# Designing a minibinder against a MarR-type helix-turn-helix protein

A surface that mixes aromatic rings, methionines and charged groups poses a double problem: a binder must cover the nonpolar parts while finding partners for the polar groups it buries. Here that surface belongs to an HTH MarR-type domain-containing protein from Phycisphaerales, and the binder is a helical protein of 91 residues. All structures and outcomes below come from prediction, not measurement.

Target sequence: MEAFDVQGEGSCSSGREACLGRHVYVLFHLLMRQCDSAAEEIGLTSSRWFLLCSIGGAESEPTIGQLSDEFMLSTQAVSQLVSAMEKEGLVTRHTKPGCGRSVYVRITDEGKRALSQTDAIATRIEGRLLAGLDAGEVDRIRDDLEKLIDNMSA

Starting binder: DELVEELAEKIFADDDTSLEGGVKKLNKIFEFIEEYNLSDDQIFSLLNRLFERFTKDILYELFYRVGLAAMRDPKYIKLYKVYNDVWHVNH

Each round applies substitutions to the incumbent, the best design so far.

Round 1. Changing phenylalanine 30 to proline, aspartate 57 to glutamate and histidine 91 to tyrosine leaves a stronger predicted binder, the new incumbent. Position 30 gives up contact with target Phe4, Glu57 finds no steady partner, and Tyr91 keeps a backbone hydrogen bond to target Thr45. The gain may arise indirectly: binder Glu61 now pairs with target Arg33, and binder Tyr80 reaches target Tyr25 and His29.

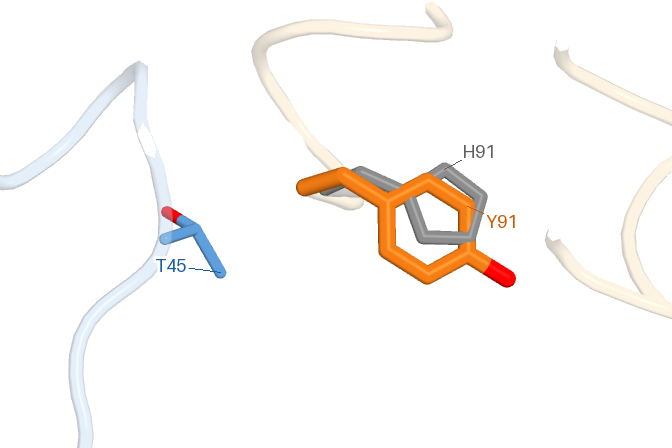
Histidine 91 to tyrosine beside target Thr45, with the old side chain gray, the new one orange and target residues blue. Dashes in these pictures mark polar contacts in a single prediction; the discussion ignores those that don't recur across predictions.

Round 2. With valine 23 to isoleucine and tyrosine 60 to histidine, predicted engagement is comparable to the incumbent's, and neither is kept. Ile23 rests against target Phe4 as valine does. In the binder's fourth helix, His60 trades tyrosine's hydrogen bonds to target His29 for contact with Met32, while still touching Arg33.

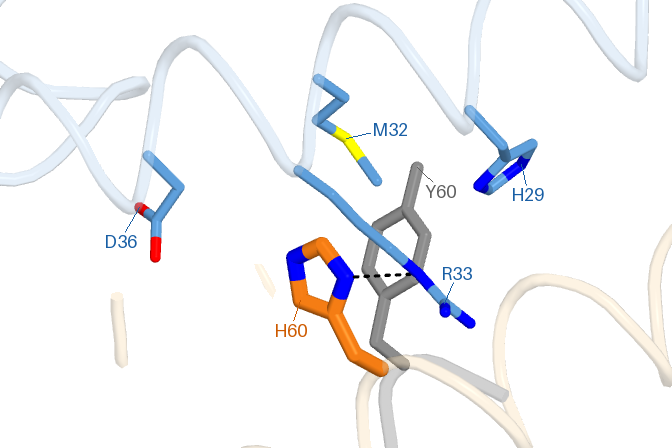
Tyrosine 60 to histidine near target His29, Met32, Arg33 and Asp36.

Round 3. Lysine 56 to isoleucine, arginine 65 to tyrosine and tyrosine 80 to phenylalanine are expected to make binding far weaker. Isoleucine cannot reproduce lysine's salt bridges to target Asp36 and Glu40. Tyr65 leaves target Phe4, and Phe80 lacks the hydroxyl that bonds to target His29. The binder also shifts, so blame is hard to assign.

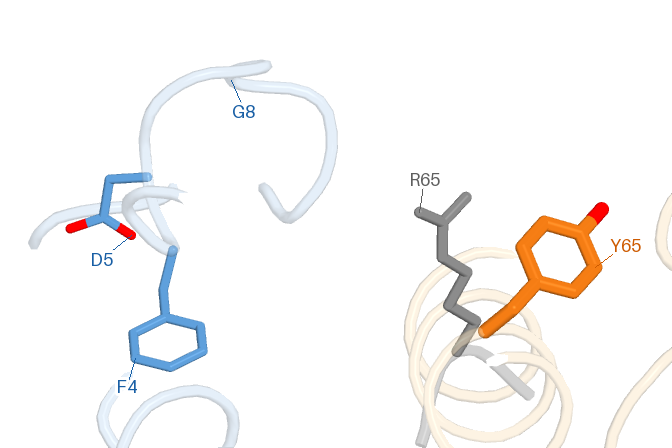
Arginine 65 to tyrosine near target Phe4, Asp5 and Gly8.

Round 4. Following lysine 56 to tyrosine and aspartate 73 to asparagine, the design is predicted to bind about as strongly as before, and the incumbent stays. Tyr56 lies against target Asp36 and hydrogen-bonds to it, which may offset the lost salt bridges. Binder loop position 73 has no steady contact in either form.

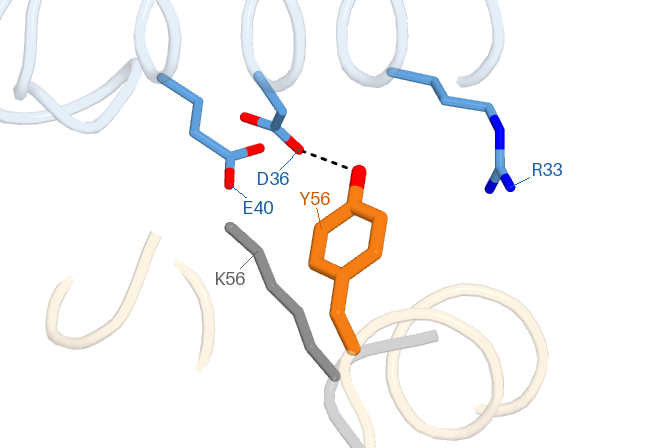
Lysine 56 to tyrosine near target Arg33, Asp36 and Glu40.

Round 5. Phenylalanine 44 to serine, aspartate 85 to valine and tyrosine 91 to threonine send predicted binding sharply downward. In the binder's fifth helix, Asp85 hydrogen-bonds to both backbone and side chain of target Ser74; valine retains only contact with Ala77. That loss is a plausible cause, since Phe44 only grazes the target and Thr91 keeps the backbone bond to target Thr45.

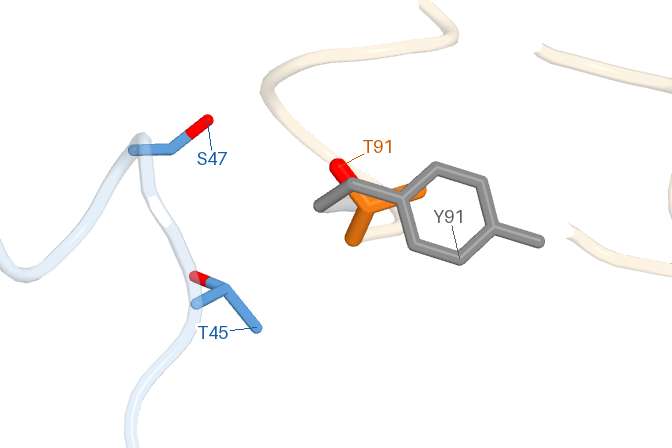
Tyrosine 91 to threonine near target Thr45 and Ser47.

Round 6. The variant with valine 23 to isoleucine and asparagine 27 to glutamate binds about as well in the model, and is not retained. Both second-helix residues stay on target Phe4 and extend to Met1, whose backbone hydrogen-bonds to Glu27. These added contacts bring no evident benefit.

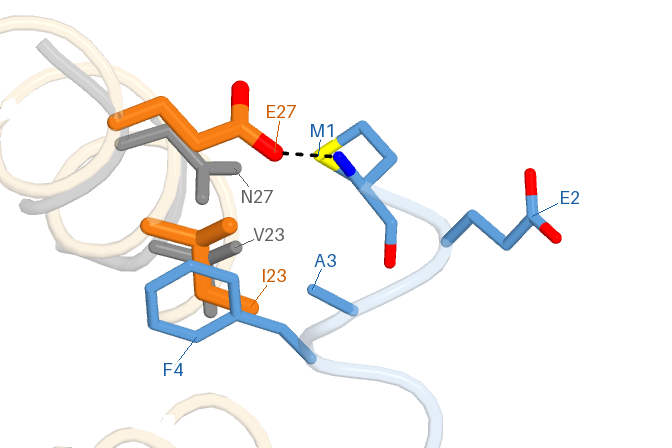
Asparagine 27 to glutamate and valine 23 to isoleucine beside target Met1, Glu2, Ala3 and Phe4.

Round 7. Changing lysine 56 to leucine and tyrosine 64 to leucine leaves a far weaker predicted binder. Leu64 still touches target Tyr25 and His29 but no longer reaches Val26. Leu56, like isoleucine earlier, offers target Asp36 and Glu40 no polar partner. Either loss could matter.

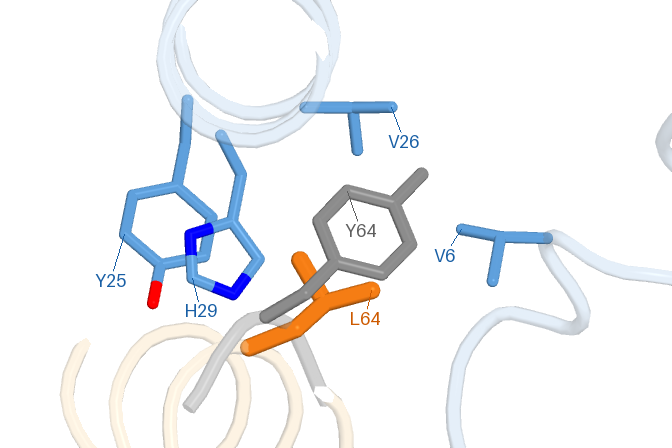
Tyrosine 64 to leucine among target Val6, Tyr25, Val26 and His29.

Round 8. With tyrosine 60 to valine, alanine 69 to isoleucine and methionine 71 to asparagine, predicted engagement is reduced. The short Val60 touches target His29 but not Arg33. Ile69 loses alanine's contact with target Phe4, and Asn71 abandons methionine's place against target Gly21, Arg22 and Tyr25. The binder repositions, and new backbone bonds near its C-terminus apparently do not compensate.

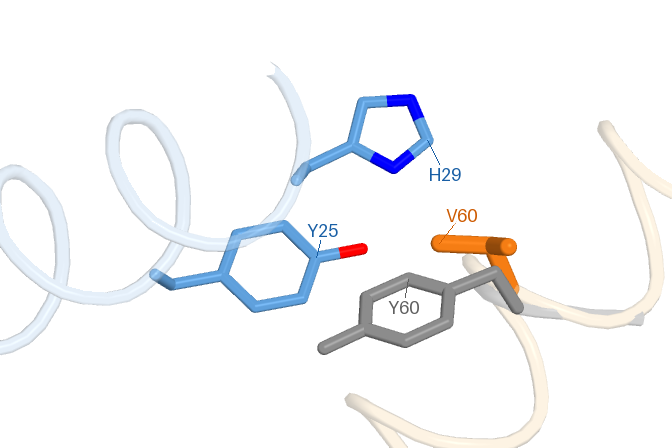
Tyrosine 60 to valine near target Tyr25 and His29, with the old binder laid onto the new pose.

Round 9. Phenylalanine 44 to histidine and tyrosine 91 to glycine are expected to make binding weaker. His44 loses a marginal contact with target Gln76 and Gln80, and Gly91 no longer hydrogen-bonds to target Thr45. That bond uses the binder's backbone, so glycine's flexibility may be the difficulty.

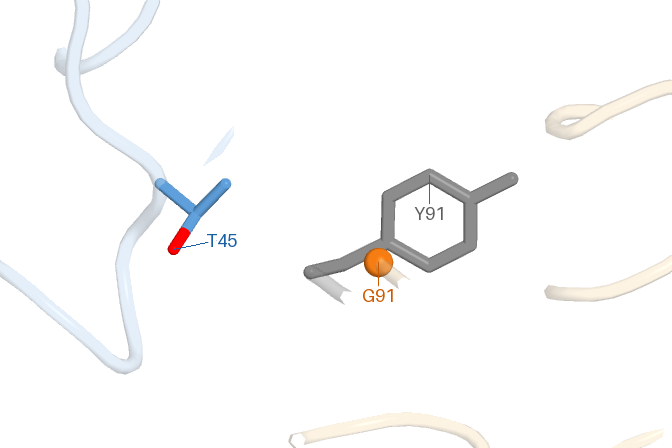
Tyrosine 91 to glycine beside target Thr45.

Round 10. Following glycine 67 to serine and histidine 88 to alanine, the design is predicted to bind far more weakly. Ala88 still touches target Leu73, but bonds to Ser47 through its backbone in place of histidine's side chain. Ser67 adds bulk against target Tyr25, and binder Tyr60 moves from His29 toward Met32. Crowding between helices or loss of the imidazole could be responsible.

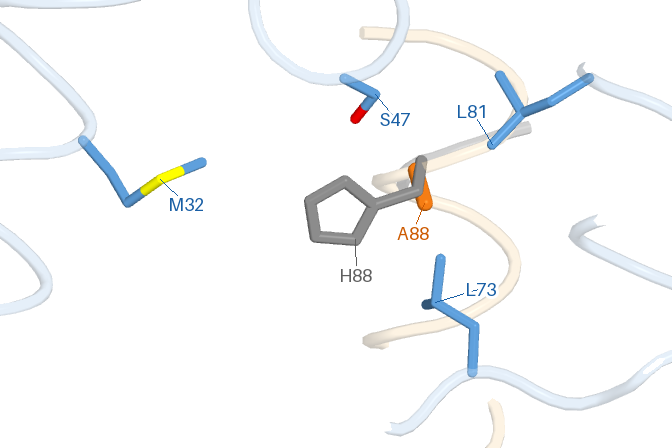
Histidine 88 to alanine near target Met32, Ser47, Leu73 and Leu81.

Round 11. For aspartate 41 to glycine and aspartate 85 to serine, the predicted direction is steeply downward. Asp41 only brushes target Gln76, although glycine may destabilize the binder's third helix. Ser85 is polar but seems too short to reproduce aspartate's hydrogen bonds to target Ser74.

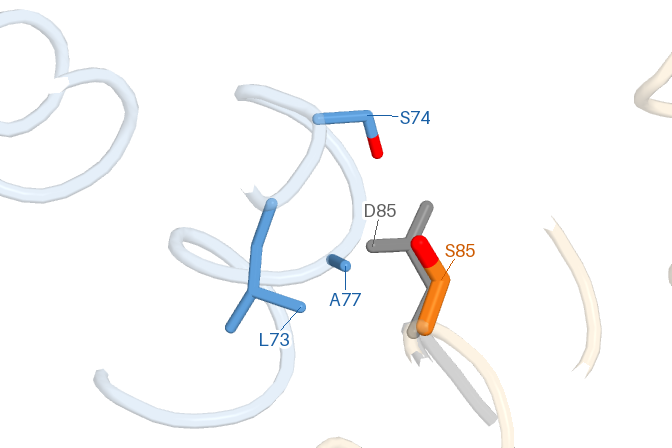
Aspartate 85 to serine near target Leu73, Ser74 and Ala77.

Round 12. The variant with aspartate 73 to serine and aspartate 85 to phenylalanine binds far worse in the model, which finds no reliable arrangement for the complex. New contacts therefore cannot be read. Asp73 has no steady partner to lose, so suspicion again falls on removing the carboxylate facing target Ser74.

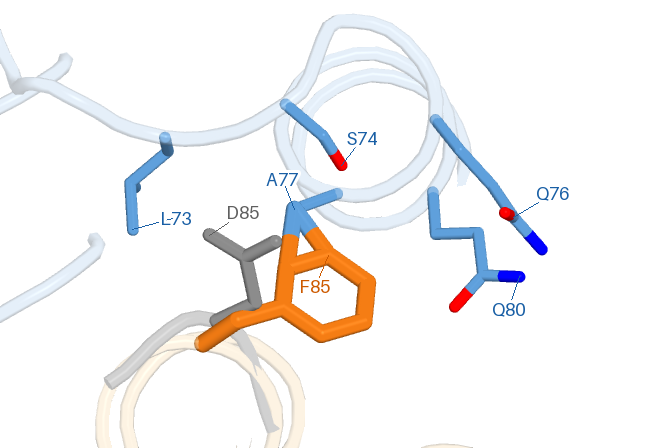
Aspartate 85 to phenylalanine near target Leu73, Ser74, Gln76, Ala77 and Gln80.

Round 13. Changing asparagine 27 to glutamate and lysine 56 to tyrosine leaves a stronger predicted binder, and both are carried forward. Glu27 adds a hydrogen bond to the backbone of target Met1, Tyr56 bonds to target Asp36, and binder Tyr60 and Phe63 gain contact with target Met32. Each substitution has appeared in a neutral pair, and the contacts do not explain why this combination does better.

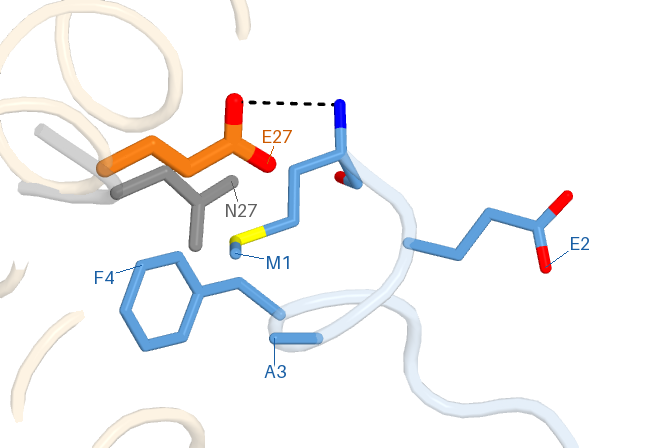
Asparagine 27 to glutamate beside target Met1, Glu2, Ala3 and Phe4.

Round 14. With tyrosine 60 to lysine and tyrosine 64 to asparagine, predicted engagement is greatly reduced. Lys60 leaves target His29 and Met32 and puts positive charge beside Arg33. Asn64 hydrogen-bonds to target Tyr25 but gives up packing against it and Val26. Repulsion and lost aromatic surface probably both contribute.

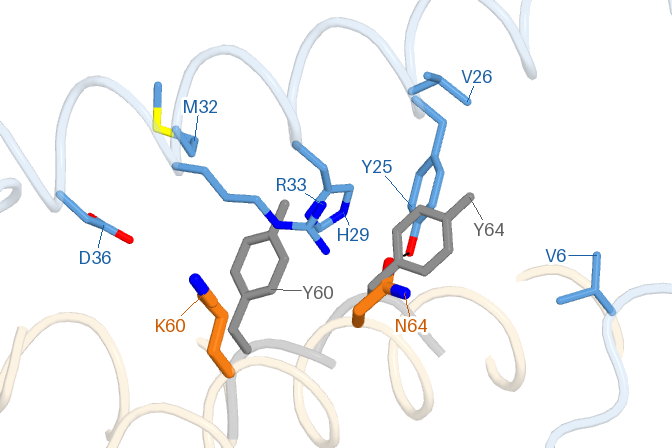
Tyrosine 64 to asparagine and tyrosine 60 to lysine near target Tyr25, Val26, His29, Met32 and Arg33.

Round 15. Tyrosine 60 to histidine and asparagine 84 to tryptophan are expected to make binding stronger, and this design becomes the incumbent. His60 hydrogen-bonds to the side chain of target His29 rather than its backbone. Trp84 preserves asparagine's bond to the backbone of target Met72 while laying its indole against Phe28 and Leu73. That added nonpolar contact is the likelier source of the gain, though it is not tested alone.

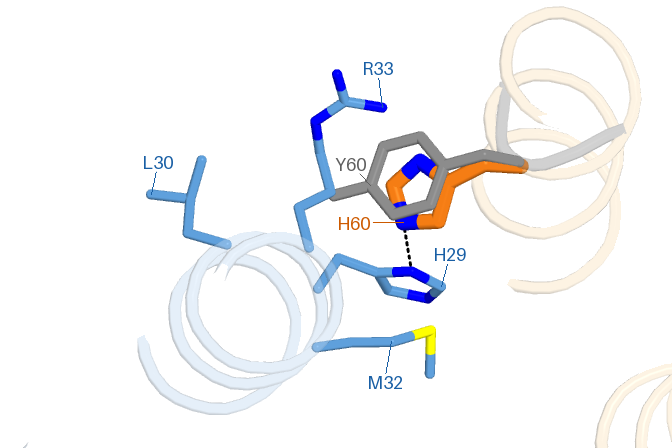
Tyrosine 60 to histidine near target His29, Leu30, Met32 and Arg33.

Round 16. Following glutamate 27 to phenylalanine and methionine 71 to arginine, the design is predicted to bind about as strongly as before, so the incumbent stands. Phe27 leaves target Phe4, and Arg71 exchanges packing on target Tyr25 for a glancing contact with Arg22. The binder shifts and His60 gains contact with target Met32, perhaps balancing the losses.

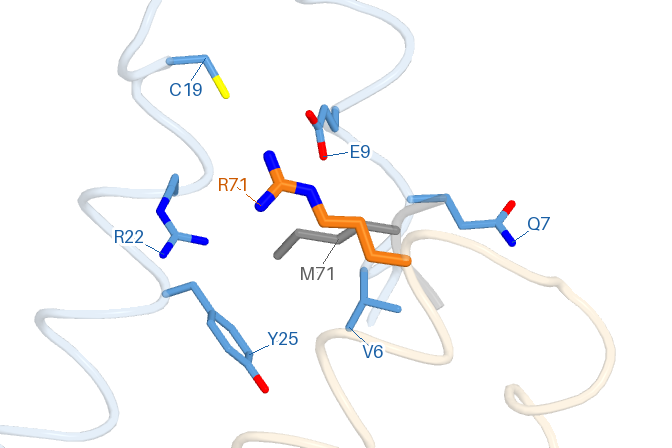
Methionine 71 to arginine near target Cys19, Arg22 and Tyr25.

The best design is that of round 15, combining the substitutions of rounds 1, 13 and 15. Its interface is confidently modelled, and its predicted binding is far better than the starting design's.

Final binder: DELVEELAEKIFADDDTSLEGGVKKLEKIPEFIEEYNLSDDQIFSLLNRLFERFTYEILHELFYRVGLAAMRDPKYIKLYKVYWDVWHVNY

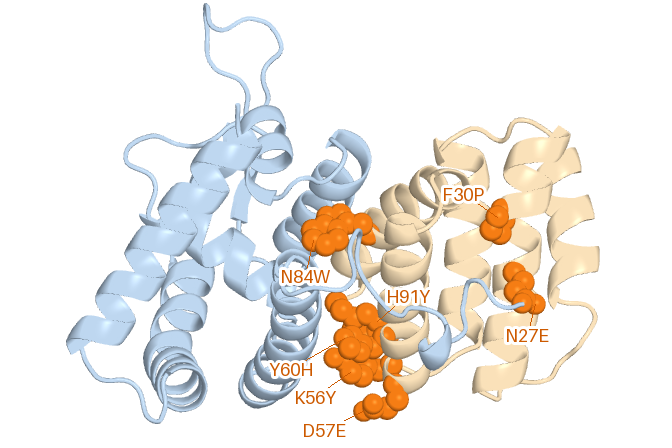
The final complex, with the target pale blue, the binder pale orange and side chains that differ from the start as orange spheres.

The predictions favor a binder whose fourth and fifth helices carry the interface, though no substitution is tested singly. Along the fourth, they favor rings: tyrosine at 64 against target Tyr25, Val26 and His29, and histidine or tyrosine at 60 against His29 and Arg33. Position 56 suits a hydrogen-bond donor for target Asp36, either tyrosine or lysine. Binder Val23, Arg65, Ala69 and Tyr76 surround target Phe4.

Along the fifth helix, they favor tryptophan at 84 over target Phe28 and Leu73, histidine at 88, and especially aspartate at 85 facing target Ser74, since every design lacking it fares far worse. They disfavor aliphatic residues at 56, smaller side chains at 64, positive charge at 60 beside target Arg33 and, more tentatively, enlarging Gly67 or placing glycine at 91.